Reading the interface of a minibinder for a RelE/StbE toxin

The target is a RelE/StbE family addiction module toxin from a Hyphomonadaceae bacterium, possibly one domain of the full protein.

Target sequence: MKILWLESAYLDLIGQIDFIATQNPNAAIGQLEVIENAVDNLSHFPEIGRPRRVASTRELIIQSSPLIVVYRYKPRKKVVQIIRVLHGKQNYPK

Starting minibinder, 72 residues: QSIRAFMEEILDKLLKKLRRLLHPPLEDNNNNEEDDDDDDDDDDDDEKVVSGEVPEKYERFLKERFEALMEQ

Predicted complex (target, then binder):
Amino acid sequence: MKILWLESAYLDLIGQIDFIATQNPNAAIGQLEVIENAVDNLSHFPEIGRPRRVASTRELIIQSSPLIVVYRYKPRKKVVQIIRVLHGKQNYPK
Amino acid sequence: QSIRAFMEEILDKLLKKLRRLLHPPLEDNNNNEEDDDDDDDDDDDDEKVVSGEVPEKYERFLKERFEALMEQ
Repeated sequence: MKILWLESAYLDLIGQIDFIATQNPNAAIGQLEVIENAVDNLSHFPEIGRPRRVASTRELIIQSSPLIVVYRYKPRKKVVQIIRVLHGKQNYPK
Repeated sequence: QSIRAFMEEILDKLLKKLRRLLHPPLEDNNNNEEDDDDDDDDDDDDEKVVSGEVPEKYERFLKERFEALMEQ
């Protein structure tokens, strides 16, 4: 299974890591490691994320992180596209 | 001095992990075996994928942010 990062998701990740590093540089490394492992898990189990209203997209909620990985699974292409990396509280409507 | 060395080590580790994220090791089954499934809907031509290229501008941005933190 191929993992493809969209620029939007990579920018999201850079911004999240930058923010965490301003608070705790070691935590930034830990969170990036958690994301790396979660995405690797998607390469083996692409359907573990929660389906979104858009039919081809899913949310991976990570127990050890406030970050949520939004991705699209294309089974015929055997590809997982990482679309966004969001902070869990920022996704709630006010 | 030791704080600067520590922050430089953190930055180096972050950059290495970001690069691995975009280009996983060959042992991660990076077989570019073509999928001849031609029934897929490639309707995302306008979406930019970061794979296959190291985004130097994003790494430079992160380096500049870390240097600013070290000057605080």

The site spans the target's helical surface from E7 to E36 and an adjoining patch that includes strand residues L4, W5 and R72. The binder meets it with two helices and the long, acidic loop between them. Every structure and binding effect here is computed, and none is measured. Each design is made from the current lead, the best so far, and compared with it.

Design 1. Does V50I give the binder better predicted affinity than the starting design has? Result: No, predicted affinity is about equal. In the binder's loop, valine and isoleucine both pack on target W5 and make a backbone hydrogen bond with it. Isoleucine trades contact with target E7 for Y10, and binder K57 loses its salt bridge to E7. The position seems to tolerate a slightly larger hydrophobic side chain, but the change is not kept.

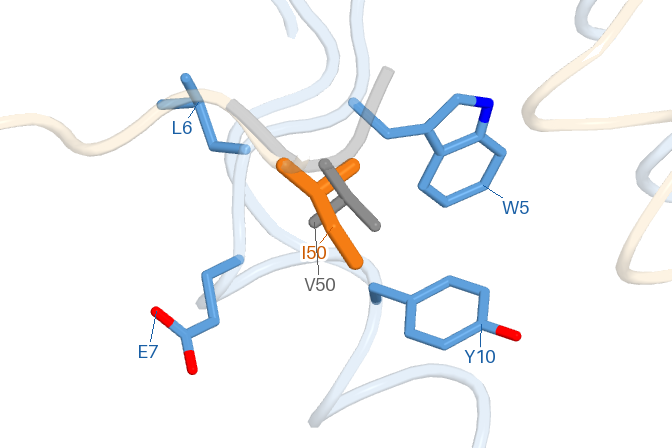
V50I beside target W5, L6, E7 and Y10, with the old side chain gray, the new one orange and target residues blue. Dashes in these pictures mark polar contacts in a single prediction; the text goes by what most predictions agree on, which may be fewer bonds.

Design 2. Is the L14I variant predicted to bind worse than the current lead? Result: No, it is predicted to bind better. On the binder's first helix, isoleucine keeps leucine's hydrophobic contacts with target I17, I29 and L32 but leaves A28. Elsewhere, binder F61 gains target D18, while the loop loses packing and K57 loses its E7 salt bridge. Isoleucine's shape may fit better, though these contacts do not explain the gain. L14I is carried forward.

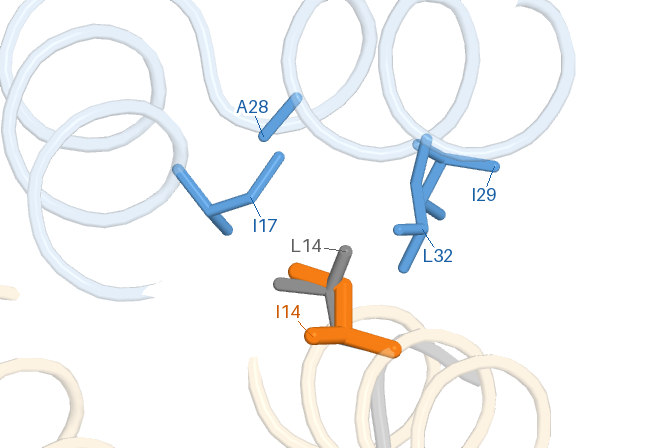
L14I with target I17, A28, I29 and L32.

Design 3. Does L21T leave predicted affinity intact? Result: No, predicted affinity drops sharply, and the complex cannot be modelled reliably. L21, on the binder's first helix, packs against target W5 and E36. Threonine is shorter, more polar and less suited to a helix, so it probably cannot cover the tryptophan ring as leucine does. The lead keeps L21.

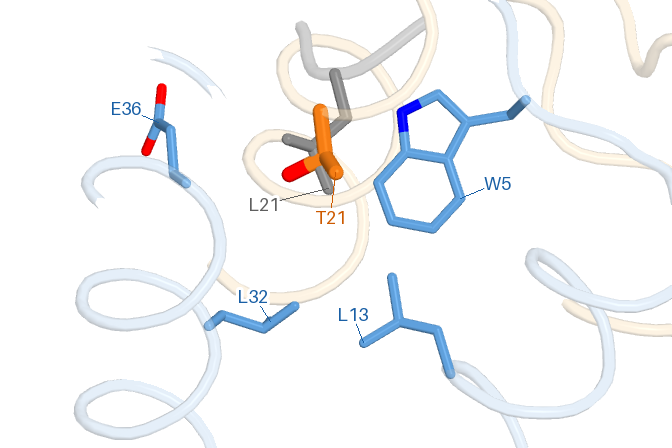
L21T with target W5, L13, L32 and E36.

Design 4. True or false: with V50N, the binder is no longer predicted to bind as well as the current lead. Result: True, predicted binding is far weaker, and the binder's placement is uncertain. In the lead, V50 rests on target W5, E7 and Y10. Since isoleucine is tolerated here, the likely problem is putting a polar amide against the aromatic rings. Valine stays.

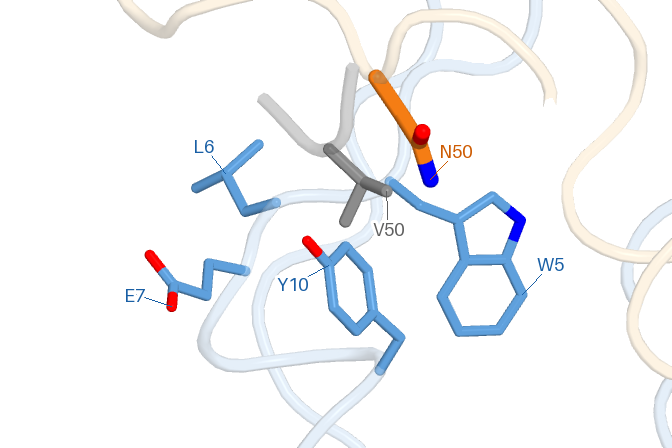
V50N with target W5, L6, E7 and Y10.

Design 5. In which direction does D44E push predicted binding? Result: Nowhere; it stays about level. Neither residue makes lasting contact with the target from this acidic stretch of the binder's loop. The change adds length but preserves charge, and it is not adopted.

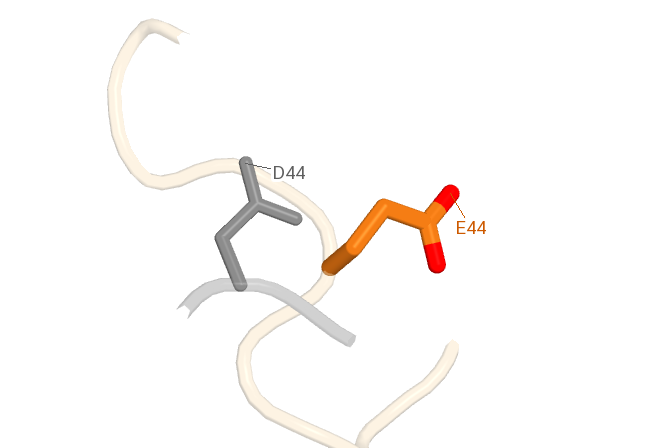
D44E, with the old binder overlaid on the new pose and no target residue near enough to draw.

Design 6. Does E47K/F66V make the modelled association less stable? Result: Yes, it is predicted to be far less stable, with no dependable binding arrangement. In the lead, the binder's loop residue E47 packs on target L6 and forms a salt bridge with R72, while F66 on the second helix packs on target A21. Lysine could repel the arginine, and valine may fall short of the alanine. Either could account for the loss, and both are discarded.

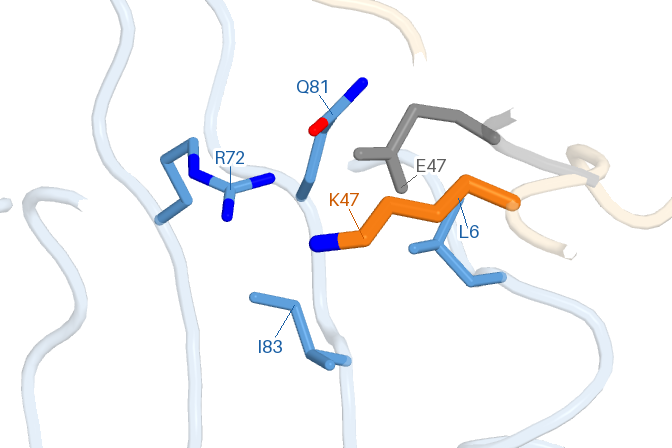
E47K with target L6, R72, Q81 and I83.

Design 7. Does I10R/K13A give better predicted affinity than the current lead has? Result: No, predicted affinity is much poorer, and the model of the complex is unreliable. On the binder's first helix, I10 lies against target P25, N26 and I29, and K13 also leans on I29. Arginine brings bulk and charge to a largely nonpolar patch, while alanine removes most of lysine's carbon chain. Their effects cannot be separated, and neither is kept.

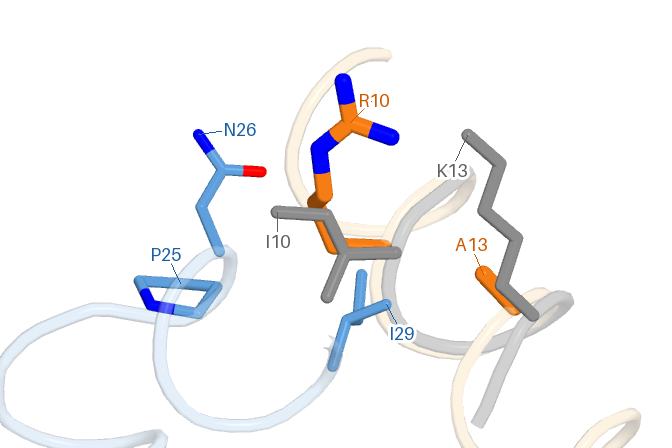
I10R/K13A with target P25, N26 and I29.

Design 8. Is the E47A/F66Y variant predicted to bind worse than the current lead? Result: Yes, it is predicted to be far worse, with no trustworthy pose. Alanine cannot form the salt bridge to target R72, and tyrosine adds a hydroxyl to the ring that meets target A21. Charge reversal is therefore not needed for a loss. As in design 6, however, both binder positions change, so neither can be singled out. The lead stands.

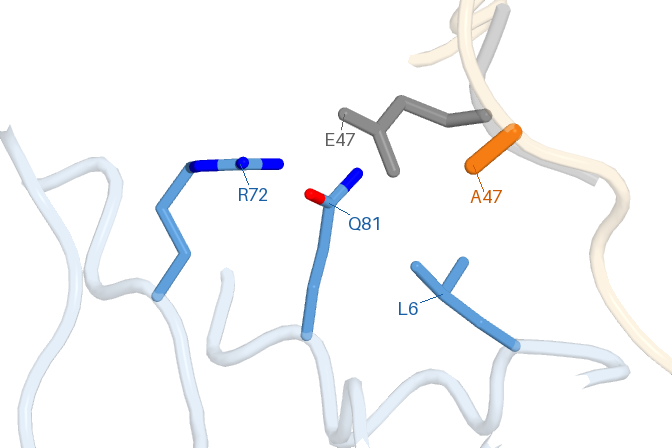
E47A with target L6, R72 and Q81.

Design 9. Does Y58G leave predicted affinity intact? Result: It does more than that: predicted affinity increases. Y58, on the binder's second helix, hydrogen-bonds to target E7 and packs on Y10, L11 and I14, whereas glycine only grazes Y10 and I14. Binder V54 takes over packing on target Y10 from L18 and P55, and binder K48 and K17 gain target E7 and I29, respectively. Removing the ring may let the binder settle more comfortably, so a well-connected side chain is not necessarily a helpful one. Y58G is carried forward.

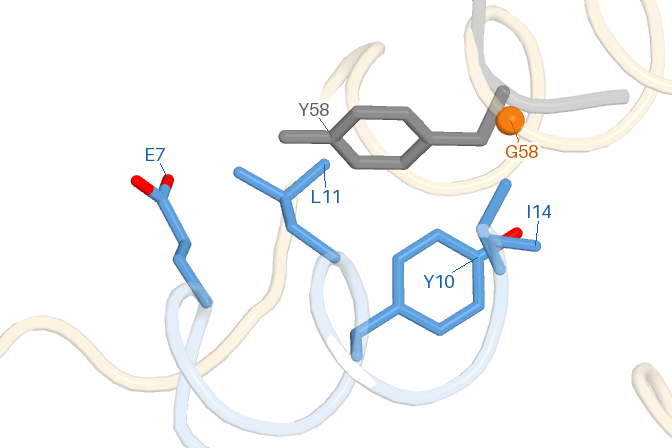
Y58G with target E7, Y10, L11 and I14.

Design 10. True or false: with D45A, the binder is no longer predicted to bind as well as the current lead. Result: False; predicted binding is about as good. This binder loop position has no persistent target contact before or after, which probably explains why losing its charge matters little. The lead is unchanged.

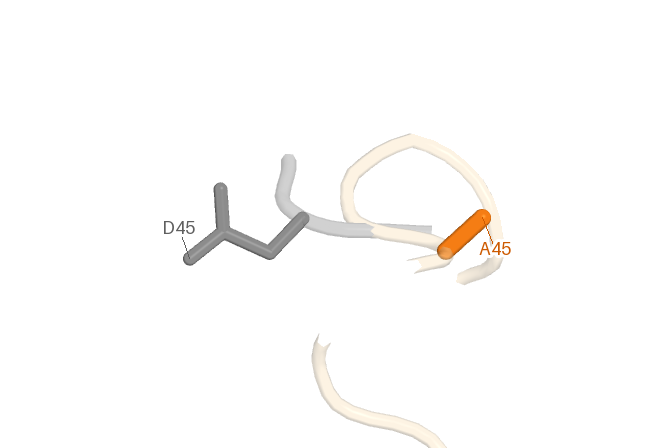
D45A, with the old binder superimposed on the new pose and no target residue within drawing range.

Design 11. In which direction does I10Y push predicted binding? Result: Steeply downward. Tyrosine touches the same target residues as isoleucine: P25, N26 and I29. Binder L21 gains a backbone hydrogen bond to target W5 and V49 gains L6, while K17 loses I29. These shifts do not explain so large a drop, but the ring may be too bulky, which would also fit the loss with arginine in design 7. The binder keeps I10.

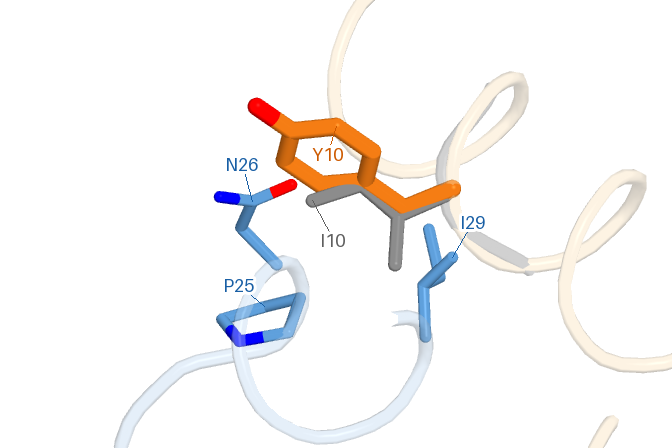
I10Y with target P25, N26 and I29.

Design 12. Does K57R/R65T make the modelled association less stable? Result: No, it is predicted to become more stable. Both changes lie on the binder's second helix, where position 57 makes no sustained target contact as either residue. T65 replaces arginine's salt bridge to target D18 with a hydrogen bond and still packs there. Binder K17 and V54 gain target E36 and L11, respectively, while L62 loses target I17. A short hydroxyl side chain may suit D18 well, though neither change is tested alone. Both are carried forward.

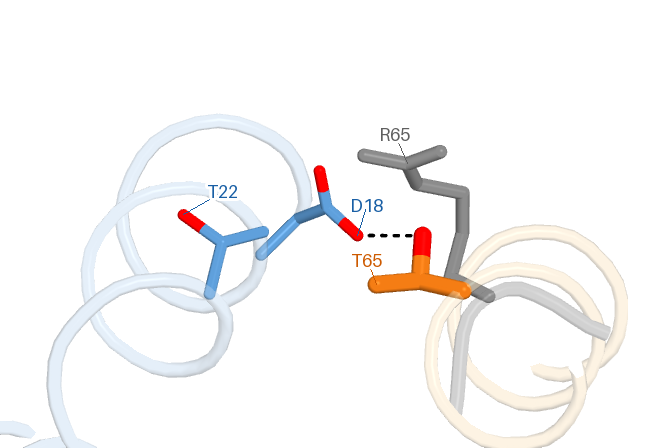
R65T with target D18 and T22.

Design 13. Does M7L/F61L give better predicted affinity than the current lead has? Result: No, predicted affinity is about equal. On the binder's first helix, L7 packs on target P25 as methionine does. On the second, L61 keeps target D18 but loses I14. Binder L62 shifts from target I14 to I17, F66 gains P25, and L69 leaves T22. The repacking appears to balance out, and neither change is retained.

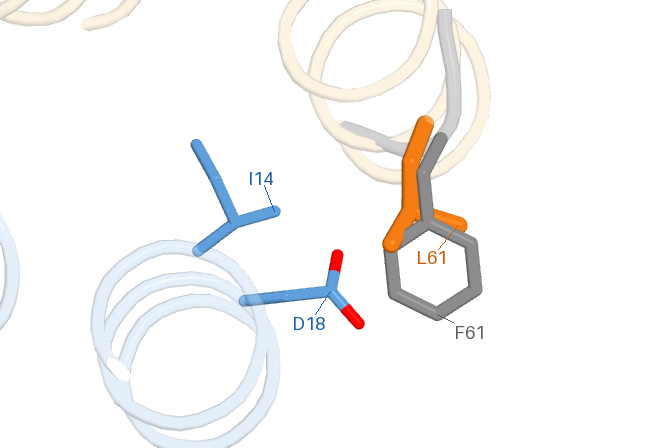
F61L with target I14 and D18.

Design 14. Is the D38Q variant predicted to bind worse than the current lead? Result: No, the predictions are comparable. Neither aspartate nor glutamine settles against the target from this part of the binder's loop, so its charge seems dispensable. The lead stays as it is.

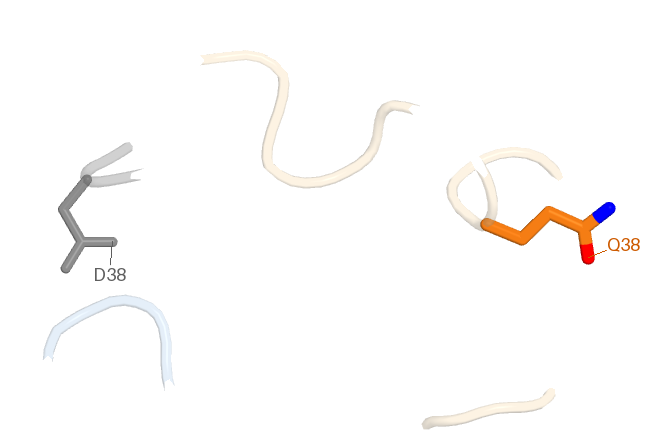
D38Q, with the old binder laid over the new pose and no target residue close enough to show.

Design 15. Does K17I/P55V leave predicted affinity intact? Result: Predicted affinity actually increases. On the binder's first helix, K17 packs on target L32 and E36 and forms a salt bridge with E36. Isoleucine gives up the bridge and packs on L32 and E33, while binder R20 comes to rest on E36. On the second helix, V55 keeps proline's backbone hydrogen bond to target Y10 and adds packing on it. Better nonpolar coverage at either spot could explain the gain. Both changes are carried forward.

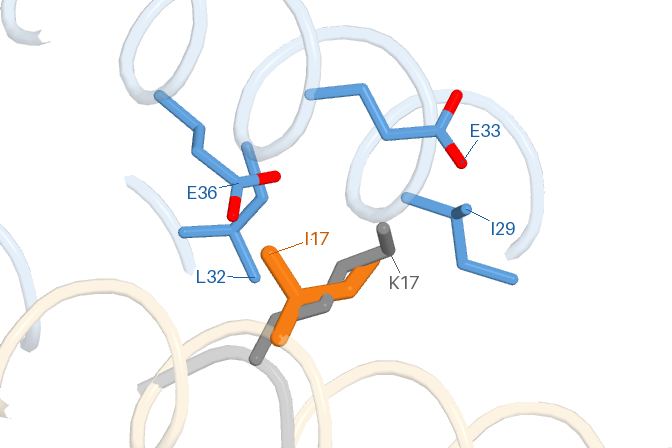
K17I with target I29, L32, E33 and E36.

Design 16. True or false: with K13T/P24D, the binder is no longer predicted to bind as well as the current lead. Result: False; it is predicted to bind about as well. On the binder's first helix, T13 preserves lysine's packing on target I29, suggesting that the charge is not essential. In the loop, P24 has no regular partner, and aspartate only brushes target K2, I3 and L4. Neither change is kept.

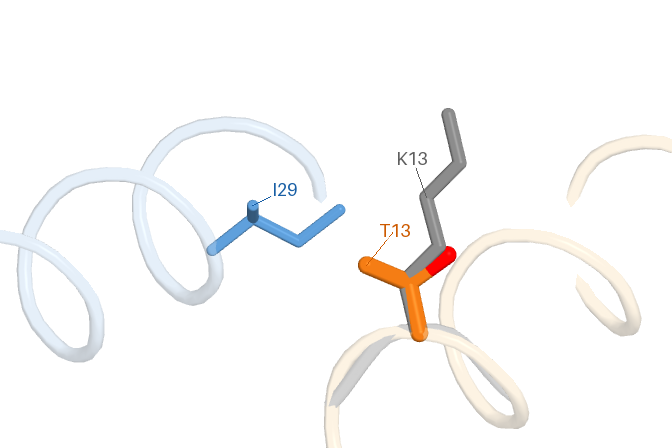
K13T with target I29.

Design 17. In which direction does I17K/V49P push predicted binding? Result: Downward. The binder's restored K17 packs on target I29 and L32 rather than L32 and E33, without recovering the E36 salt bridge. In the loop, P49 packs on target L4 as valine does, but may constrain a backbone whose neighboring residues hydrogen-bond to the target. The outcome fits a preference for isoleucine at binder position 17, though proline could equally be responsible. Both are discarded.

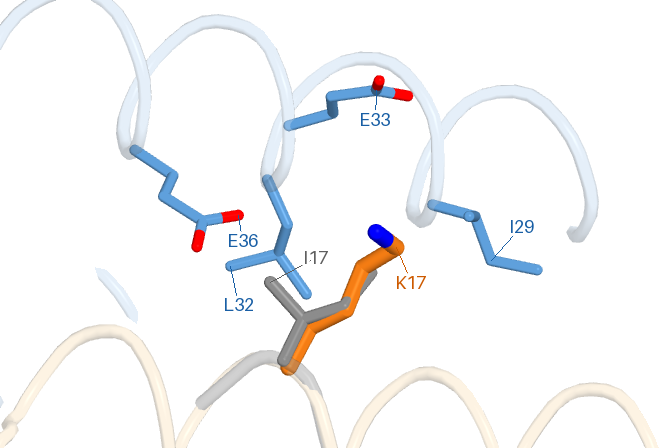
I17K with target I29, L32, E33 and E36.

Design 18. Does D46A/K48R make the modelled association less stable? Result: No, predicted stability is about the same. In the binder's loop, alanine loses only aspartate's faint contact with target L6. R48 keeps the hydrogen bond to target E7, which joins the two backbones and so need not depend on the side chain. The lead is unchanged.

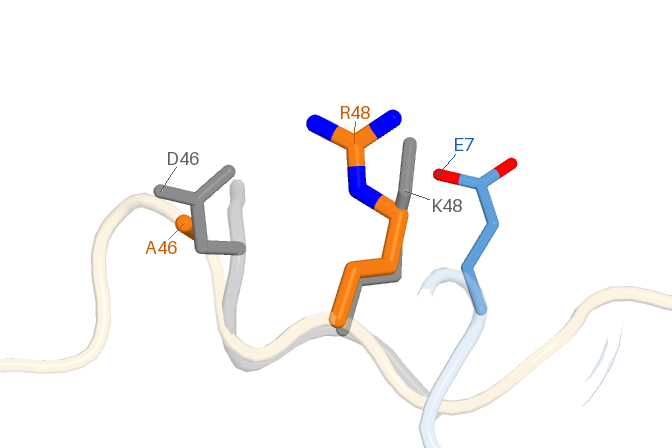
D46A/K48R with target E7.

The best design overall is design 15, which carries L14I/K17I/P55V/K57R/Y58G/R65T. It is predicted to bind far better than the starting design, and its interface is modelled with confidence.

Final sequence: QSIRAFMEEILDKILKILRRLLHPPLEDNNNNEEDDDDDDDDDDDDEKVVSGEVVERGERFLKETFEALMEQ

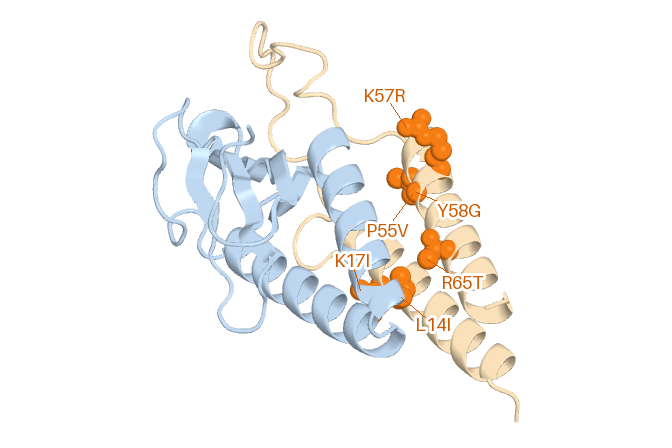
The final complex, with the target pale blue, the binder pale orange and side chains that differ from the start shown as orange spheres.

For this target, the predictions favor a first helix lined with aliphatic side chains: binder I10 against target P25, N26 and I29, binder I14 and I17 against L32, and binder L21 and L22 against W5. In the loop, they favor valine or isoleucine at position 50, with backbone hydrogen bonds from binder K48 and V50 to target E7 and W5. Binder E47, paired with target R72, and F66, on target A21, are best preserved, although they are only ever changed together.

On the second helix, the favored arrangement has glycine at position 58, V54 and V55 against target Y10, F61 and L62 over target I14, and T65 hydrogen-bonded to target D18. The support for binder I17, V55 and T65 comes from paired changes.

The predictions argue against bulky residues at binder positions 10 and 58, and against small polar ones at 21 and 50. Changes at loop positions 38 and 44 to 46, which have little or no target contact, offer no predicted gain.